# A minibinder interface on a Rap1a immunity protein domain

A tyrosine on one of the target's helices sits at the centre of this site, met by leucine, isoleucine and valine side chains from a 67-residue minibinder. The target is a Rap1a immunity protein domain-containing protein from Alphaproteobacteria, and the sequence shown may be a single domain of it. All structures and changes in binding described here are computed predictions, not measurements.

Target: MLKRKIAQNARKAAASLALCLASTPFAFPQAQAQTMTAGIIMEKMPQAERFPFVAGVVEGLAYARYARDDKQTKGMKCIYDWFYGKQDRIQDVYQAFNRFKDHMPGAIVAAMVAKECG

Starting binder: QSYLEQLARALSRMPEDAIKIILEAVIESGDADPEVIKTIAKVLLEKSDENGDDDDDAKKLARALLD

Predicted complex (target, then binder):
Amino acid sequence: MLKRKIAQNARKAAASLALCLASTPFAFPQAQAQTMTAGIIMEKMPQAERFPFVAGVVEGLAYARYARDDKQTKGMKCIYDWFYGKQDRIQDVYQAFNRFKDHMPGAIVAAMVAKECG
Amino acid sequence: QSYLEQLARALSRMPEDAIKIILEAVIESGDADPEVIKTIAKVLLEKSDENGDDDDDAKKLARALLD
Repeated sequence: MLKRKIAQNARKAAASLALCLASTPFAFPQAQAQTMTAGIIMEKMPQAERFPFVAGVVEGLAYARYARDDKQTKGMKCIYDWFYGKQDRIQDVYQAFNRFKDHMPGAIVAAMVAKECG
Repeated sequence: QSYLEQLARALSRMPEDAIKIILEAVIESGDADPEVIKTIAKVLLEKSDENGDDDDDAKKLARALLD
């Protein structure tokens, strides 16, 4: 967007260098500071912290489902049963994180939950 | 550390009401491993005792499941 909003004109101002500087230097701090992708979880998060991290994501999805369903618990319970009812579910999540390393962990878990619980 | 230990630790960080709903969900499915149910029930009772909550159907069920 920054490139496209002003950037067509900044590209026209195009010292390609200035356009690159405007778009590039500020991305490094943001990317380093903010992005905890699934791959980073599996590479850098200590193993003991991964389960509670995923459980926190599931809690958020379950509550969001509860709120979206006008405080009906059926969908929330489907999500909780999906995650907690099977001991091996967590390994399915880790496998998905390793497969979709550049995706946000919450997006991956949300997709798995949507497949199971609508 | 074992799955059940990881489960217990994660649940211990959660509010009591969430643990109750989780227990209900896994019991209602009819498919959960008994040791998973017992672990959730144990954590619920520990959390409930810390909070002084004495009067709860989920708590009564949790006690029955452990004994």

That tyrosine is target Tyr84. Binder helix 1 lies across it and target Phe51, while helix 2 follows target Lys77, Tyr80 and Asp81. The binder's next loop and helix 3 meet target Gly85, Lys86 and Gln87. Each variant makes one swap in the binder and is compared with the best design so far, from which it is built.

## Helices 1 and 2 against the aromatic surface

The swap p.Ile22Leu alters a helix 2 residue that rests against target Tyr80 and Tyr84. The variant is a much poorer predicted binder, with no reliable placement on the target. Since leucine matches isoleucine in size and hydrophobicity, the position probably depends on side-chain shape.

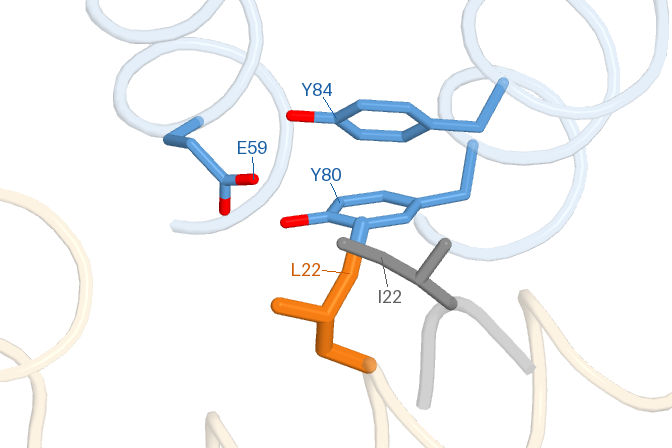
The p.Ile22Leu site, with the old side chain in gray, the new one in orange, and target Glu59, Tyr80 and Tyr84 in blue. Only one of the repeated predictions is pictured each time, with dashes for its possible hydrogen bonds; the text follows the consensus of the predictions, so the two can differ.

Binder Glu24 forms a salt bridge with target Lys77, and p.Glu24Trp replaces it with a large, neutral ring. A much poorer predicted binder results. Trp24 finds no lasting partner, and binder Ile21 also loses touch with the lysine. The acid likely both complements the lysine's charge and holds it against helix 2.

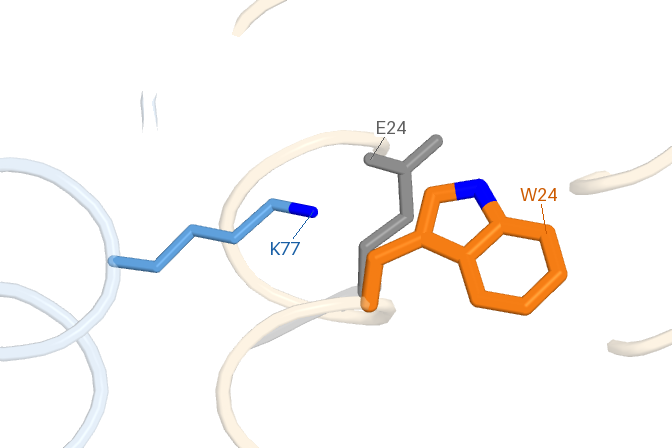
The swap p.Glu24Trp beside target Lys77.

On helix 1, p.Tyr3Phe removes the hydroxyl from a ring that contacts target Phe51, Gln87 and Ile90. This variant is a poorer predicted binder. Phe3 keeps the same neighbours, so the contacts do not explain the loss, although the hydroxyl may suit this partly polar environment.

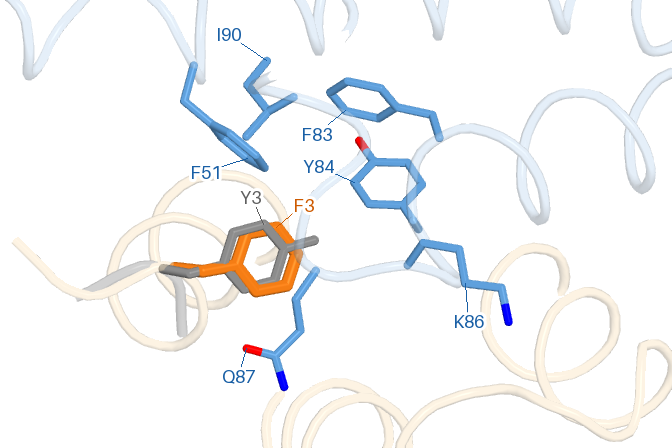
The swap p.Tyr3Phe among target residues including Phe51, Gln87 and Ile90.

In p.Ala25Tyr, a phenol ring is added where a helix 2 methyl group lies against target Lys77. The result is a much poorer predicted binder. Its bound position is uncertain, plausibly because the helices approach too closely here to admit a large side chain.

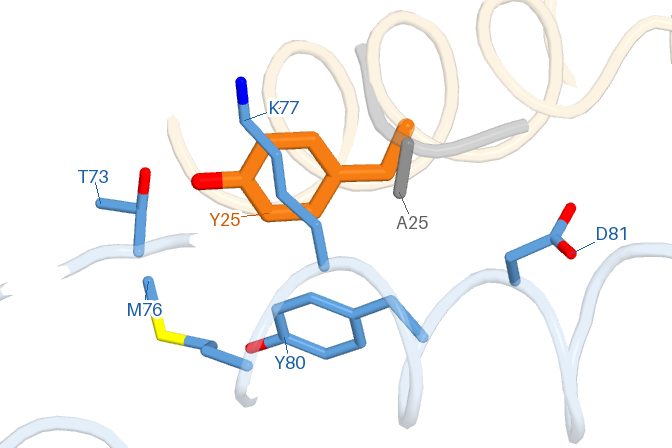
The swap p.Ala25Tyr near target Met76, Lys77, Tyr80 and Asp81.

With p.Ile22His, a polar ring replaces the isoleucine lying against target Tyr80 and Tyr84. This is a much poorer predicted binder. His22 still reaches both tyrosines, but the binder shifts and its Val36 leaves target Gln87. A flat ring apparently cannot reproduce the isoleucine's fit.

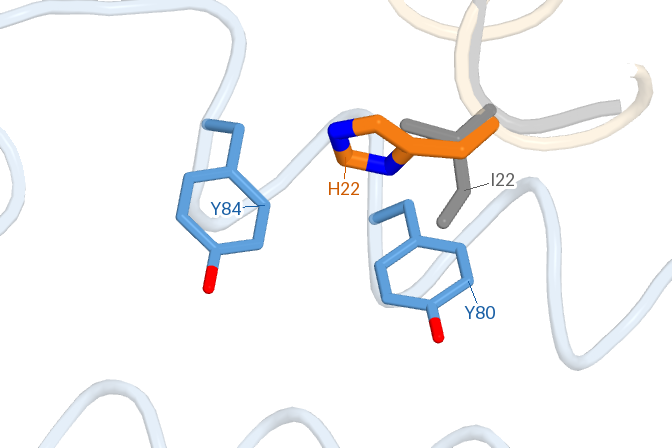
The swap p.Ile22His with target Tyr80 and Tyr84, the old binder overlaid on the new pose.

Binder Ile21 touches target Met76, Lys77 and Tyr80, and p.Ile21Tyr makes it aromatic. The swap yields a much poorer predicted binder. No dependable complex emerges, which suggests that the long, rigid ring fits badly among these side chains.

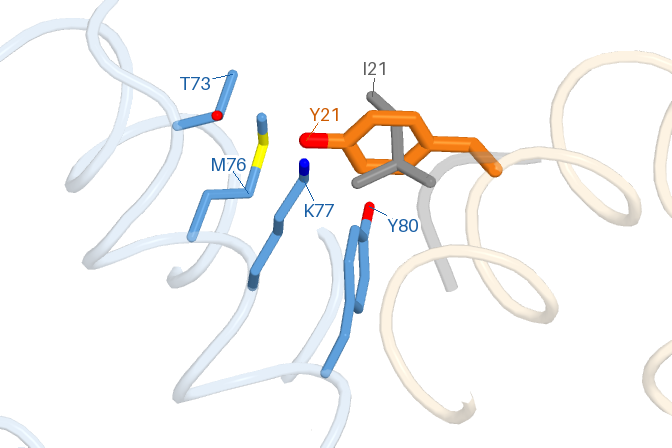
The swap p.Ile21Tyr with target Thr73, Met76, Lys77 and Tyr80.

Back on helix 1, p.Leu11Trp enlarges a residue in contact with target Tyr84. The variant proves a much poorer predicted binder and cannot be placed with confidence. The indole may be too bulky for the space beside the tyrosine.

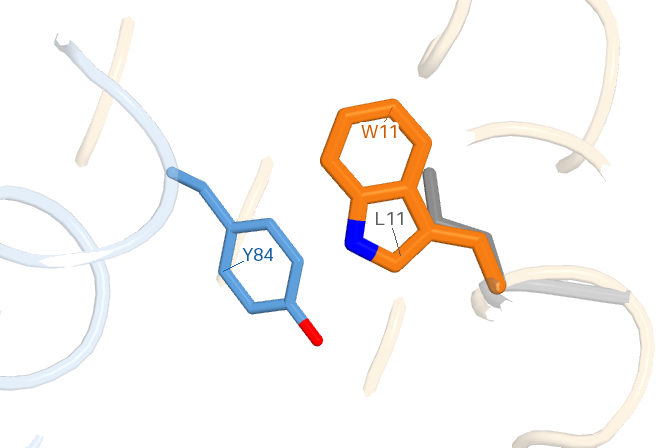
The swap p.Leu11Trp by target Tyr84, the variant overlaid on the earlier design's pose.

The swap p.Leu11Phe presents target Tyr84 with a smaller ring in place of the same leucine. It gives a poorer predicted binder. Phe11 keeps the tyrosine contact, binder Val26 gains target Gly85, and binder Asp33 settles against target Lys86 and Gln87. Binder Leu7 loses target Phe51, however, hinting that aromatic bulk disturbs the seating of helix 1.

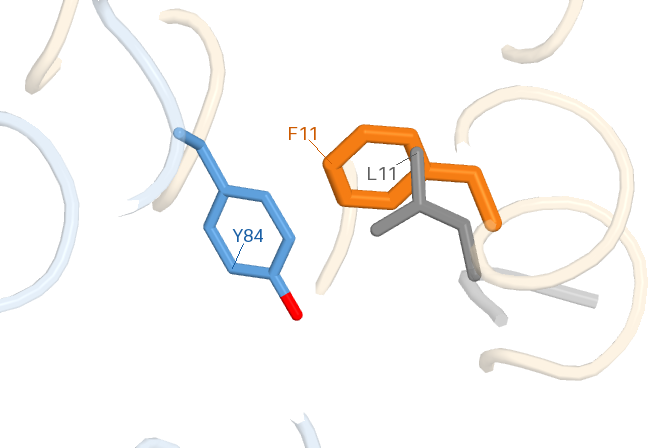
The swap p.Leu11Phe by target Tyr84.

In the loop after helix 1, p.Met14Leu changes a residue that leans on target Glu59. The variant is a comparable predicted binder, and the starting sequence remains the best design so far. Leu14 preserves the contact and binder Val26 gains target Gly85, so either hydrophobic side chain seems adequate.

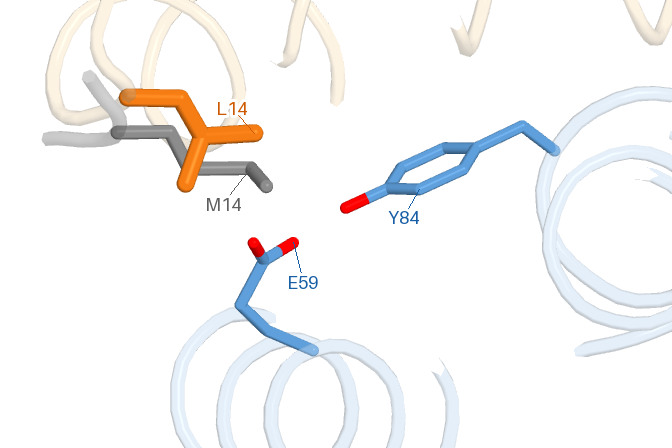
The swap p.Met14Leu with target Glu59 and Tyr84.

## Helix 3 and the face of helix 2

Binder Val36, on helix 3, touches target Gln87, and p.Val36Asn exchanges it for a small amide. This variant is a much better predicted binder and becomes the best design so far. Asn36 hydrogen-bonds to the backbone of target Tyr84. Nearby, binder Asp33 now lies against target Lys86 and Gln87 and forms a salt bridge with the lysine. The backbone bond, which a valine side chain cannot make, probably anchors this polar edge.

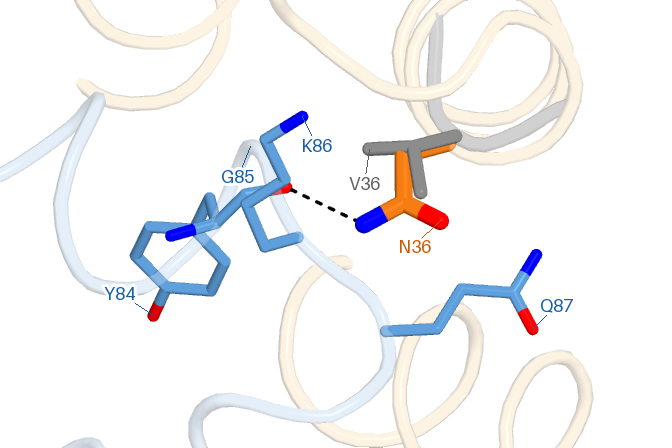
The swap p.Val36Asn with target Tyr84, Gly85, Lys86 and Gln87, the old binder overlaid on the new pose.

With Asn36 carried forward, p.Ala18Arg lengthens a helix 2 residue that only grazes target Glu59. The outcome is an about equally good predicted binder, and the swap is not kept. Arg18 forms a salt bridge with the glutamate, while binder Met14 replaces Leu11 against target Tyr84. The cost of ordering and desolvating the arginine may cancel the ionic gain.

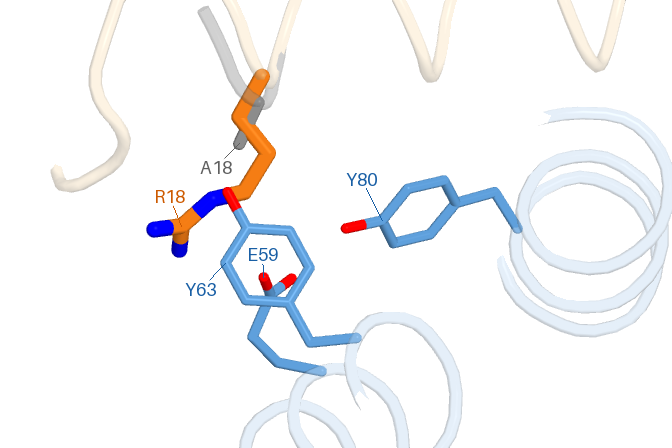
The swap p.Ala18Arg with target Glu59, Tyr63 and Tyr80.

The swap p.Ile22Glu puts an acid where isoleucine meets target Tyr80 and Tyr84. It produces a much poorer predicted binder with no well-defined binding mode. Besides losing the isoleucine's shape, it would probably bury a negative charge near target Asp81.

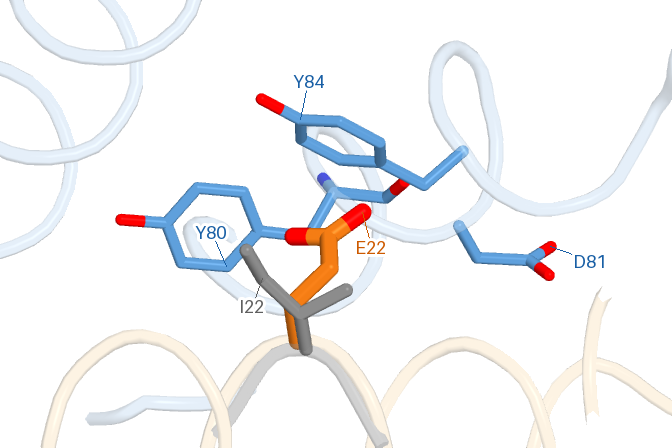
The swap p.Ile22Glu with target Tyr80, Asp81 and Tyr84, the variant overlaid on the earlier design's pose.

Next, p.Ala25Tyr replaces the alanine against target Lys77 again, now alongside binder Asn36. The variant is a much poorer predicted binder and lacks a trustworthy pose. Crowding between the helices remains the likely cause.

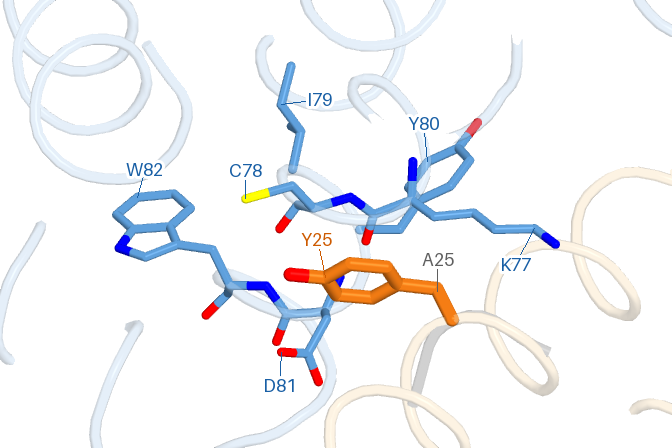
The swap p.Ala25Tyr with target Lys77 through Trp82, the variant overlaid on the earlier design's pose.

## Outlying positions and the helix 2 contact

On helix 4, p.Leu65Ala shortens a residue that has no consistent contact with the target. The variant is a better predicted binder and takes over as the best design so far. Ala65 does not engage the target either, so contacts leave the gain unexplained. An adjustment in the binder's own packing is one possibility.

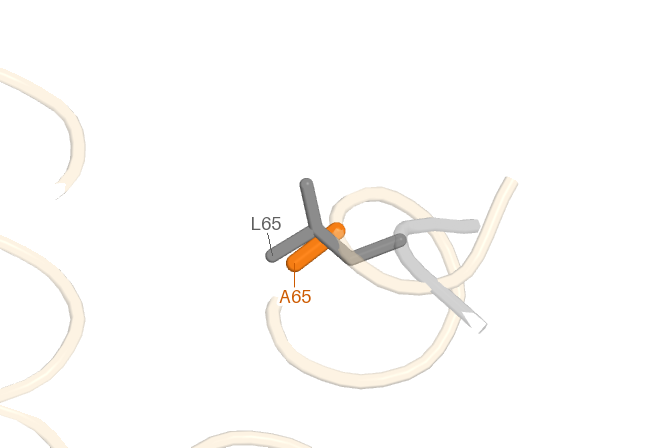
The swap p.Leu65Ala, with no target residue near enough to draw.

In the binder carrying Asn36 and Ala65, p.Ala18Arg replaces an alanine that now has no stable target partner. It makes neither a better nor a poorer predicted binder and is not retained. Arg18 again pairs with target Glu59, and target Tyr84 again trades binder Leu11 for Met14, suggesting little net value in this arrangement.

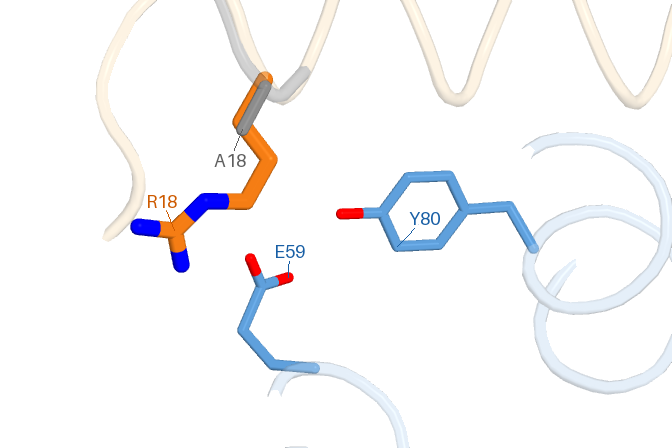
The swap p.Ala18Arg with target Glu59 and Tyr80.

The swap p.Ala25Leu places a larger aliphatic group where alanine touches target Lys77. A much poorer predicted binder follows. Leu25 reaches target Met76, Lys77 and Tyr80, and hydrogen bonds appear from binder Tyr3 to the target Lys86 backbone and from binder Asp33 and Asn36 to target Gln87. Yet binder Ile21 loses target Lys77 and Tyr80, and binder Glu24 loses its salt bridge. The added bulk seems to displace more valuable neighbours.

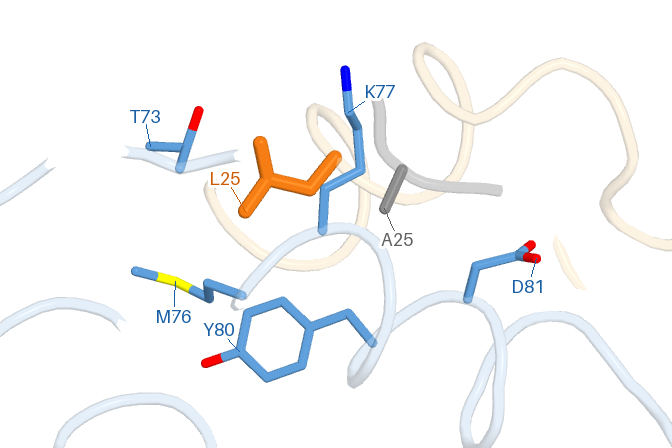
The swap p.Ala25Leu near target Met76, Lys77, Tyr80 and Asp81.

On helix 1, p.Ala8Tyr adds a ring at a position without a regular target contact. The variant is a similar predicted binder and is not adopted. Tyr8 also finds no partner, presumably because it points away from the interface.

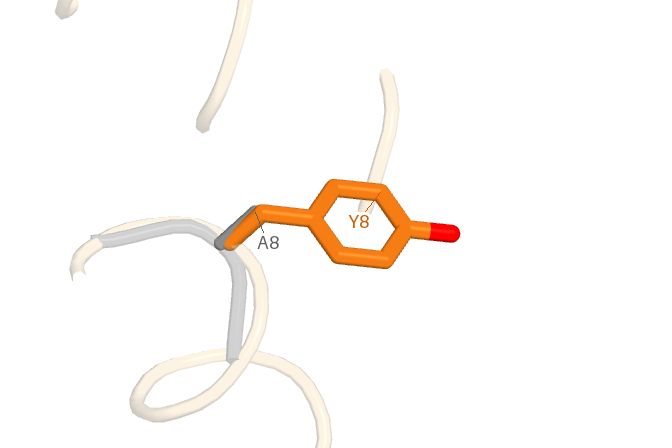
The swap p.Ala8Tyr, with no target residue near enough to draw.

## The interface as a whole

The best design overall is p.Val36Asn/p.Leu65Ala, a much better predicted binder than the starting sequence, with a confidently modelled interface.

Final binder: QSYLEQLARALSRMPEDAIKIILEAVIESGDADPENIKTIAKVLLEKSDENGDDDDDAKKLARAALD

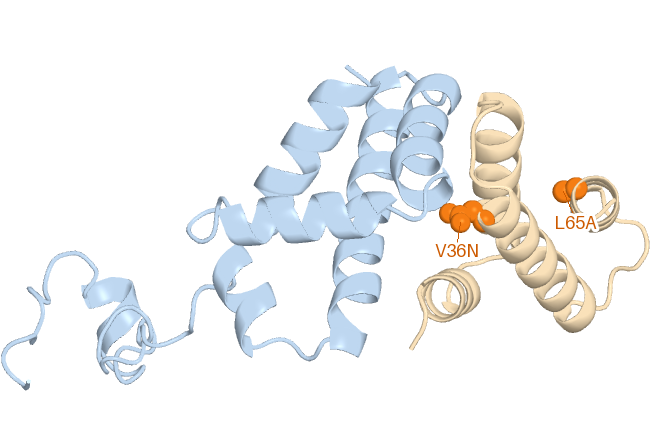
The whole final complex, with the target in pale blue, the binder in pale orange and the p.Val36Asn/p.Leu65Ala side chains as orange spheres.

The predictions favor a closely fitted aliphatic centre. Binder Leu7, Leu11, Ile22 and Val26 surround target Tyr84, while binder Ile21 and a small Ala25 let helix 2 lie along target Lys77. Binder position 22 prefers isoleucine even to leucine, and position 3 prefers tyrosine to phenylalanine beside target Phe51.

Around that centre, they favor polar partners: binder Glu24 for target Lys77, and binder Asn36 for the target Tyr84 backbone, accompanied by binder Asp33 pairing with target Lys86. Binder Ala65 helps for reasons that remain unclear, whereas an added salt bridge to target Glu59 brings no evident benefit. The binder changes predicted to be worth avoiding are aromatic rings at positions 11 and 21, polar or differently shaped residues at 22, tryptophan in place of the acid at 24, and extra bulk at 25.